# Tuning an Antibody Fv Against a Gamma Carbonic Anhydrase Family Protein

## The surface under the antibody

The antibody covers a mixed patch of its target, a gamma carbonic anhydrase family protein. One side is a helix presenting acidic, polar and greasy side chains. The rest is mostly loops rich in glycine, asparagine, alanine and proline, with a few strand residues between them. The heavy chain does most of the covering, and the light chain reaches one edge through its first and third loops. Structures and outcomes alike were computed, so everything said here about binding is prediction, not measurement.

Target sequence: MIYSFEQNSPDTSKMAFIAPSASIIGKVYVGAYTSVWFNATVRGDFSSITIGDYSNIQDNCVIHVSKDLPVTIGSNVSVGHAAIVHSATIGNNCIIGMGSIILDGSSIGDNCIVAAGSVVPPGKTFPAGHMIMGTPAKATRKLTEQEIEHIQKNAHAYYDLAVRSKLEFSPID

Starting antibody: VH: QVQLLQSGAELVRPGSSVKISCKASGYTFTLYYMHWVKQRPGQGLEWIGQIYPFHGITHYNGNFRDKATLTADKSSSTAYMHLSSLTSEDSAVYFCARFRFIGTEKTYWGQGTLVTVSA VL: DIQMTQSPASLSVSVGETVTITCRASENIRGNLIWYQQKQGKSPQLLVYAADELEDGVPSRFSGSGSGTQYSLKINSLQSEDFGSYYCQHITFASATFGAGTKLEIK

H: and L: mark the antibody's heavy and light chains, each numbered sequentially as shown. Residues without a prefix belong to the target.

## Round 1: H:p.Thr104His

This swap in the third heavy loop was predicted to weaken binding, so the starting design remained the current lead. H:Thr104 had only grazed Pro127 and Ala128. The model gave no reliable placement for histidine, though its larger ring may have crowded a spot that suited a small side chain.

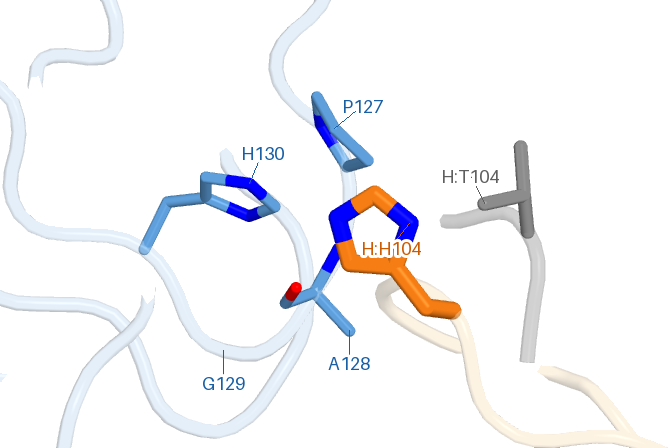
H:p.Thr104His laid onto the earlier pose, with the old side chain in gray, the new one in orange and target residues, including Pro127 and Ala128, in blue. Here and below, any dashes link polar atoms that lie close in one sampled model; the description keeps to bonds found in a majority of the models.

## Round 2: H:p.Thr30Pro

Computed binding went down sharply with this first-loop swap, and the lead stood. The backbone of H:Thr30 had made a hydrogen bond to Gln152 on the target's helix. Proline stiffens the backbone, which may have made that contact hard to keep; its own position was not modelled confidently.

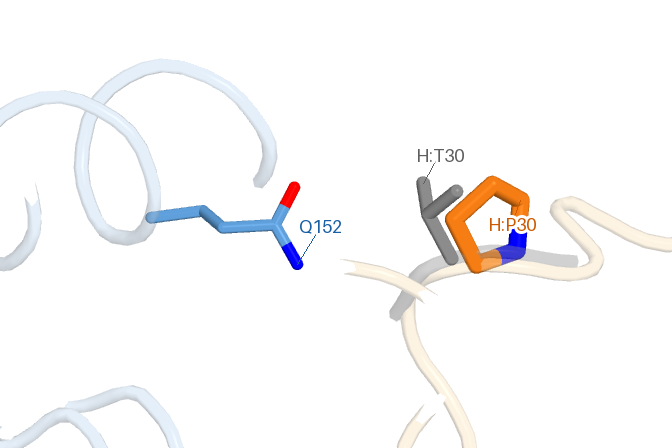
H:p.Thr30Pro laid onto the earlier pose, beside target Gln152.

## Round 3: H:p.Phe101Tyr with L:p.Phe93Tyr

Together, these third-loop swaps were predicted to destabilize the complex severely, and neither was kept. H:Phe101 had rested against Asn92, while L:Phe93 had covered Tyr29, Thr50 and Gly52. Each tyrosine adds a polar hydroxyl to the ring, which may have fitted poorly in at least one place. Neither new side chain was placed reliably, and the pair cannot show which one did the harm.

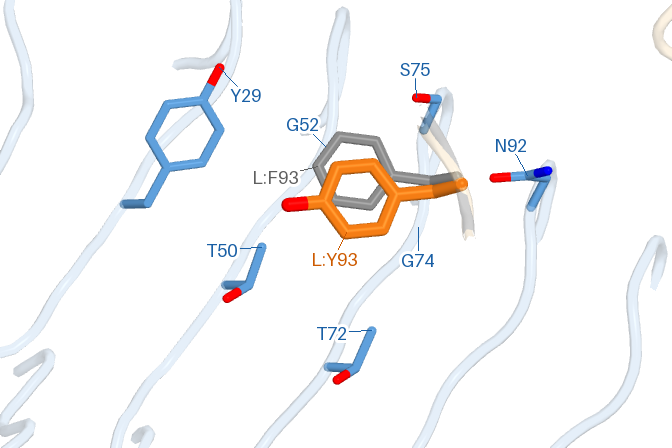
L:p.Phe93Tyr laid onto the earlier pose, near target residues Tyr29, Thr50 and Gly52.

## Round 4: H:p.Ile102Val

Predicted binding was much stronger with this third-loop swap, which became the current lead. Valine kept isoleucine's packing against Thr89, Gly91 and Gly109. The residue also gained a backbone-to-backbone hydrogen bond with Asp110, and H:Tyr52 gained one to Asn76. Being slightly smaller, valine may have let the loop settle more closely.

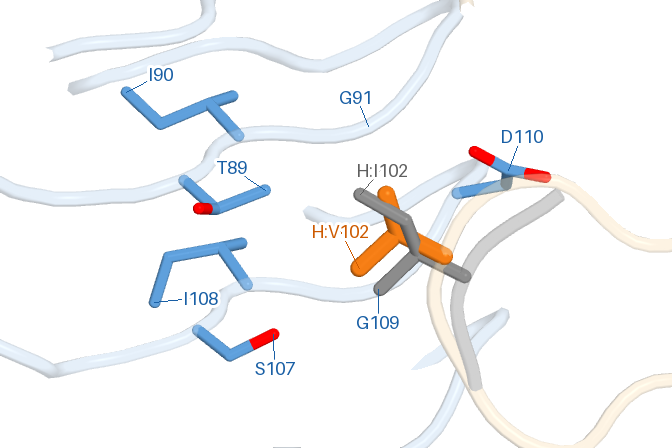
H:p.Ile102Val, with target residues Thr89, Gly91, Gly109 and Asp110.

## Round 5: H:p.Leu31Trp with L:p.Asn28His

This pair was predicted to bind far more weakly, leaving the valine design in front. H:Leu31 had packed on Ile148, Glu149 and Gln152; tryptophan kept only Ile148. H:Thr28 also lost its hydrogen bond to Glu145, and H:Phe54 its contact with His156. On the light chain, histidine gained packing on Asp68, and L:Phe93 reached Ile51. Tryptophan's bulk may have disturbed the helix-facing contacts, but the swaps were not tested apart.

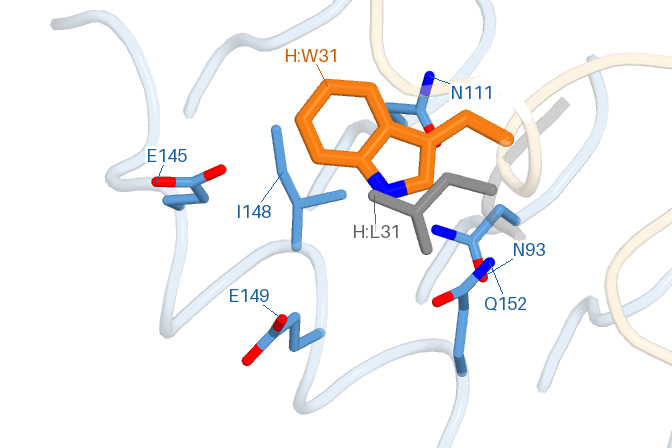
H:p.Leu31Trp, facing target residues Glu145, Ile148, Glu149 and Gln152.

## Round 6: H:p.Leu31Ile with H:p.Phe54His

Computed binding dropped steeply for this pair, and the lead did not change. H:Leu31 had packed on Ile148, Glu149 and Gln152, and H:Phe54, in the second loop, on Gln152 and His156. Histidine's smaller, more polar ring may have covered the helix less well than phenylalanine. Neither replacement was placed with confidence, so blame cannot be divided.

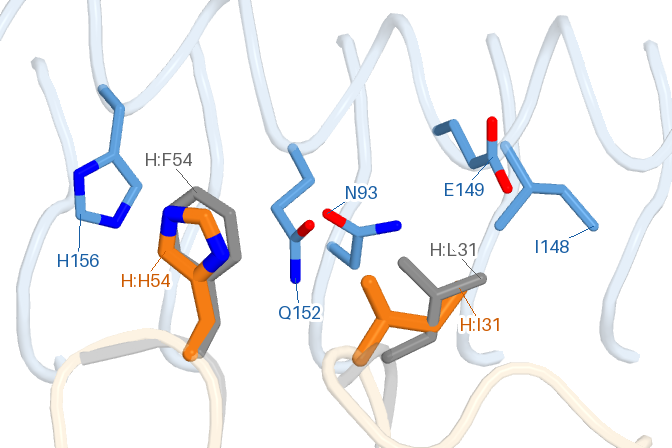
H:p.Leu31Ile and H:p.Phe54His laid onto the earlier pose, with target residues Ile148, Glu149, Gln152 and His156.

## Round 7: H:p.Gly103Phe

This swap was predicted to destabilize the complex strongly and was dropped. H:Gly103 had sat lightly against Gly109 and Ala128. Glycine has no side chain to accommodate, whereas phenylalanine brings a large ring that probably had no room here. The model found no dependable position for it.

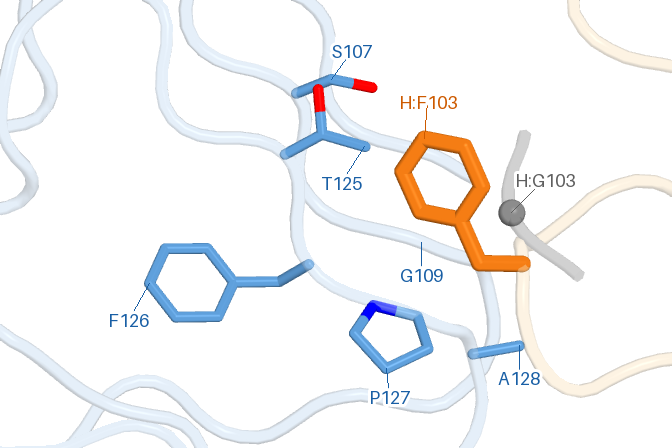
H:p.Gly103Phe laid onto the earlier pose, near target residues Gly109, Pro127 and Ala128.

## Round 8: H:p.Tyr32His

Predicted binding was much weaker after this first-loop swap, so tyrosine stayed in the lead. H:Tyr32 had hydrogen-bonded to Asn111, a contact that histidine reduced to a slight touch. Farther away, H:Thr104 lost Pro127 and H:Glu105 lost Ala128. Histidine's smaller side chain may simply have reached less well.

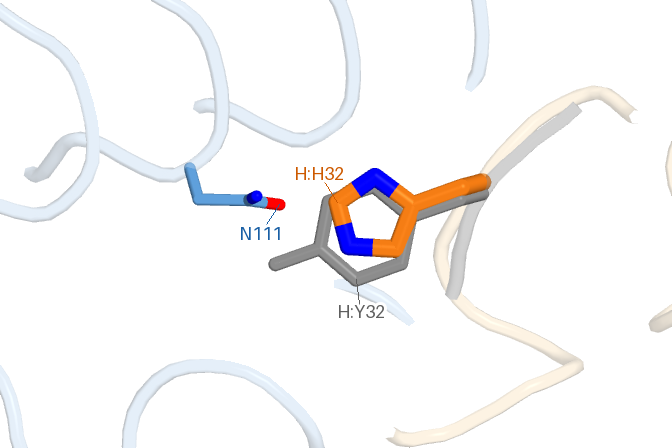
H:p.Tyr32His beside target Asn111.

## Round 9: H:p.Thr28Val with H:p.Tyr32Gln

The two swaps were predicted to bind far more weakly together, and the lead held. Before them, H:Thr28 had hydrogen-bonded to Glu145 and H:Tyr32 to Asn111. Valine's side chain cannot form hydrogen bonds, which plausibly cost the first contact. Neither new residue was placed reliably, and their effects cannot be separated.

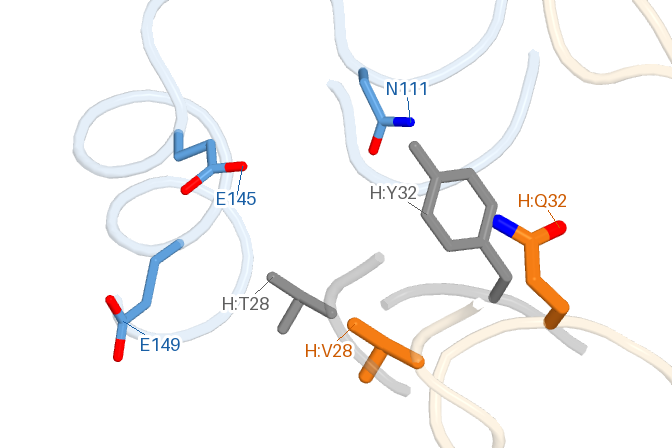
H:p.Thr28Val and H:p.Tyr32Gln, with target residues Asn111, Glu145 and Glu149.

## Round 10: H:p.Phe54Tyr with L:p.Phe93Trp

This pair was predicted to bind more tightly, and both swaps entered the current lead. H:Tyr54 kept phenylalanine's packing on Gln152 and His156. L:Trp93 held Thr50 and Gly52 and exchanged Tyr29 for Asp53. Tryptophan's broader aromatic surface may have helped, but the pair does not reveal which swap earned the gain.

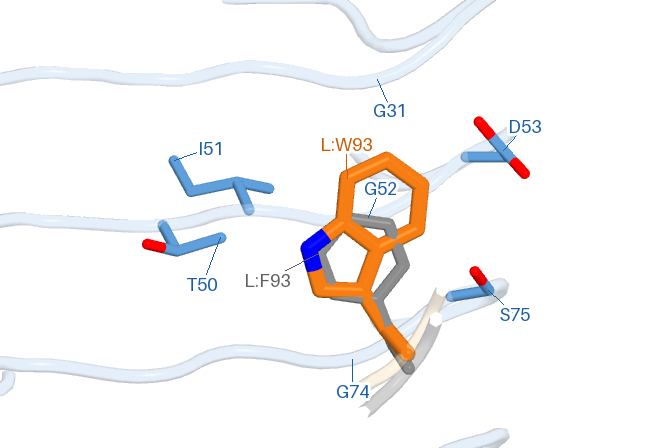
L:p.Phe93Trp, with target residues Thr50, Gly52 and Asp53.

## Round 11: L:p.Trp93His

Computed binding fell heavily with this swap, and tryptophan was retained. L:Trp93 had packed on Thr50, Gly52 and Asp53. Histidine is smaller and more polar, so it probably covered this patch less fully, although its position was not modelled confidently.

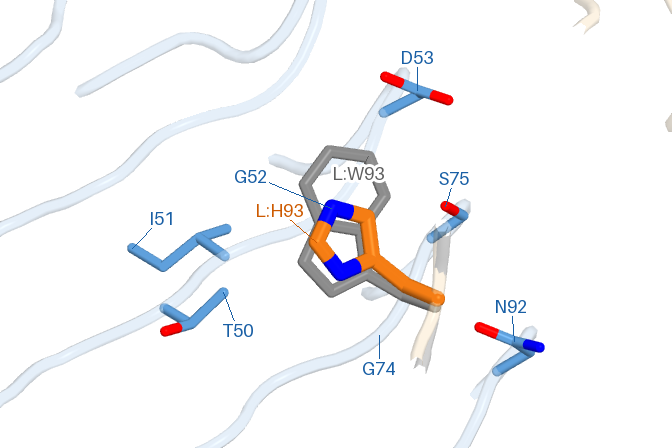
L:p.Trp93His laid onto the earlier pose, with target residues Thr50, Gly52 and Asp53.

## Round 12: H:p.Gly103Arg with H:p.Thr104Ser

Together these swaps were predicted to weaken binding greatly, and the lead was untouched. H:Gly103 had lightly met Gly109, and H:Thr104 had lightly met Pro127. Arginine's long side chain may have been too large for the glycine's place. With neither residue placed reliably, the effect of serine remains unknown.

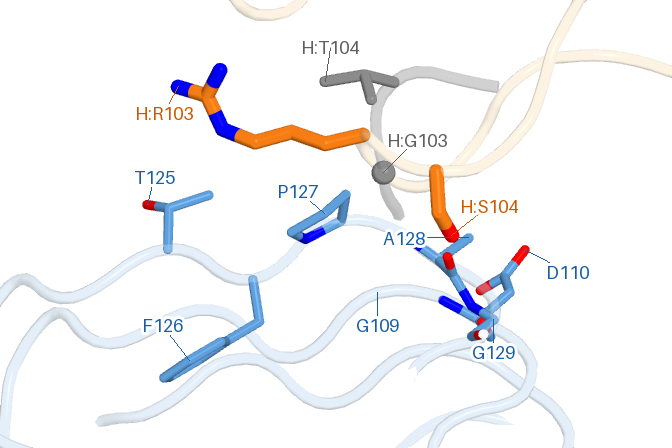
H:p.Gly103Arg and H:p.Thr104Ser laid onto the earlier pose, near target residues Gly109, Pro127 and Ala128.

## Round 13: H:p.Arg100Glu

This swap was predicted to stabilize the complex greatly, and it became part of the current lead. H:Arg100 had scarcely met Asp110, whereas glutamate packed on it. H:Tyr33 gained Asn92, H:Val102 gained Ile108 and H:Glu105 gained Pro127. In exchange, H:Tyr52 lost its hydrogen bond to Asn76 and H:Ile57 its contact with Tyr54. Charge alone would argue against placing glutamate beside aspartate, and the contacts do not fully explain the result.

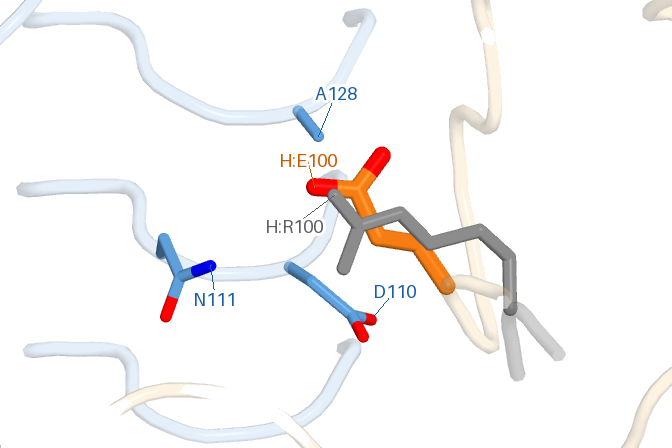
H:p.Arg100Glu, with target residues Asp110, Asn111 and Ala128.

## Round 14: H:p.Phe101Thr with L:p.Arg30Tyr

Predicted binding was essentially unchanged by this pair, so the lead was kept as it was. H:Phe101 had packed on Thr72, Gly74, Thr89, Gly91 and Asn92. Threonine lost that coverage but kept the backbone hydrogen bond to Asp110 and added another bond to the same residue.

L:Arg30 had hydrogen-bonded to the backbone of Ser87. Tyrosine instead bonded to the backbone of Pro70 and packed on Leu69, Pro70 and Gly105, while L:Trp93 gained Gly31 and Ile51. New contacts may have offset lost ones, but either swap could be masking the other.

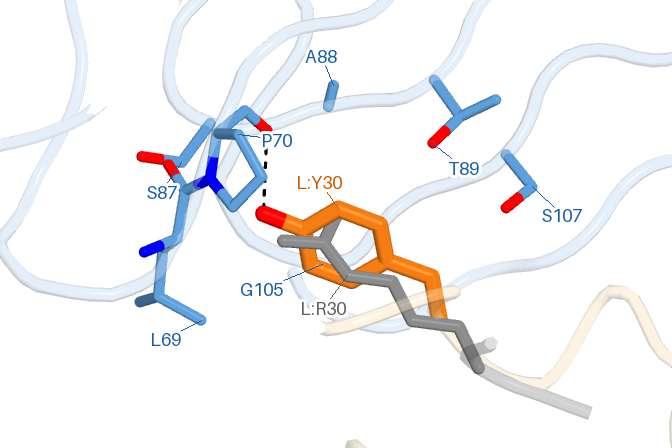
L:p.Arg30Tyr, with target residues Leu69, Pro70, Ser87 and Gly105.

## Round 15: H:p.Leu31Thr

This swap left computed binding about level, and leucine stayed in the lead. H:Leu31 had packed on Glu145, Ile148, Glu149 and Gln152; threonine kept all but Glu145. H:Tyr32 gained a hydrogen bond to Glu145, H:Tyr33 packed on Ser75 and H:Tyr52 on Gln152. These gains may have balanced the loss of greasy surface.

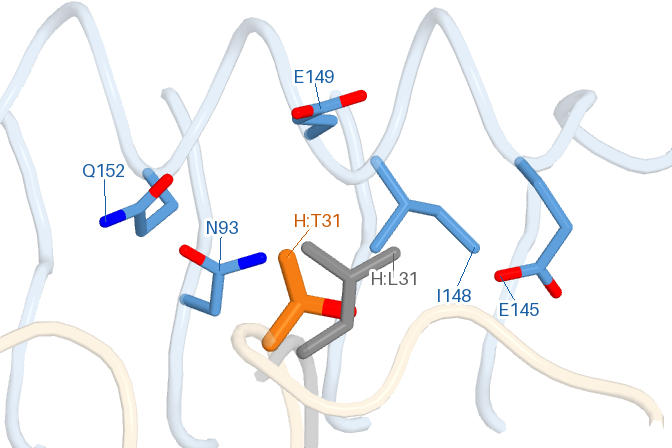
H:p.Leu31Thr, facing target residues Glu145, Ile148, Glu149 and Gln152.

## The final design

The best design overall was the lead from round 13. It carries H:p.Ile102Val, H:p.Phe54Tyr, L:p.Phe93Trp and H:p.Arg100Glu, and its predicted binding is far stronger than the starting antibody's.

Final antibody: VH: QVQLLQSGAELVRPGSSVKISCKASGYTFTLYYMHWVKQRPGQGLEWIGQIYPYHGITHYNGNFRDKATLTADKSSSTAYMHLSSLTSEDSAVYFCARFEFVGTEKTYWGQGTLVTVSA VL: DIQMTQSPASLSVSVGETVTITCRASENIRGNLIWYQQKQGKSPQLLVYAADELEDGVPSRFSGSGSGTQYSLKINSLQSEDFGSYYCQHITWASATFGAGTKLEIK

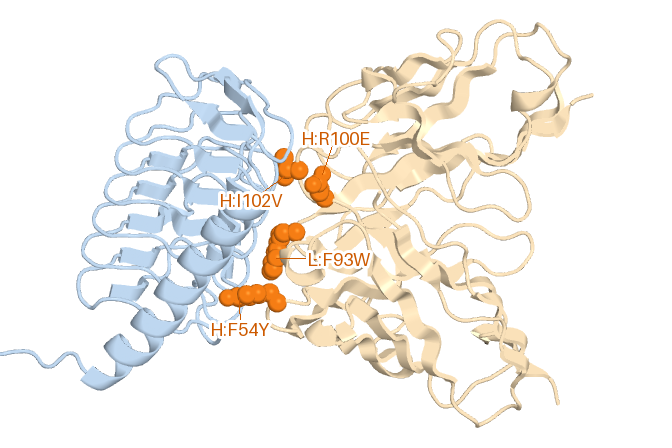
The whole final complex, with the target in pale blue, the antibody in pale orange and the side chains that differ from the start as orange spheres.

## What this target wants from a binder

Along the third heavy loop, the predictions favor compact side chains. Valine at H:102 suits the glycine-lined surface near Asp110, and glycine at H:103 is best left alone: phenylalanine there was harmful by itself, arginine in a pair. Histidine at H:104 is also disfavored. Glutamate at H:100 is strongly favored, though the reason is unclear. At H:101, threonine was tolerated and tyrosine was not, but each was tried only with a partner.

Against the helix, the predictions favor H:Thr30 over proline, and H:Tyr54 is a reasonable aromatic choice for Gln152 and His156. H:31 accepts leucine or threonine about equally; tryptophan and isoleucine did poorly only in pairs. Keeping H:Tyr32 is favored, and H:Thr28 is worth keeping for its bond to Glu145, although its replacement was never tested alone.

On the light chain, L:93 favors a broad aromatic such as tryptophan over histidine. Its advantage over phenylalanine is less certain, because that swap arrived together with H:Tyr54. L:30 may accept arginine or tyrosine, a choice still clouded by the simultaneous change at H:101.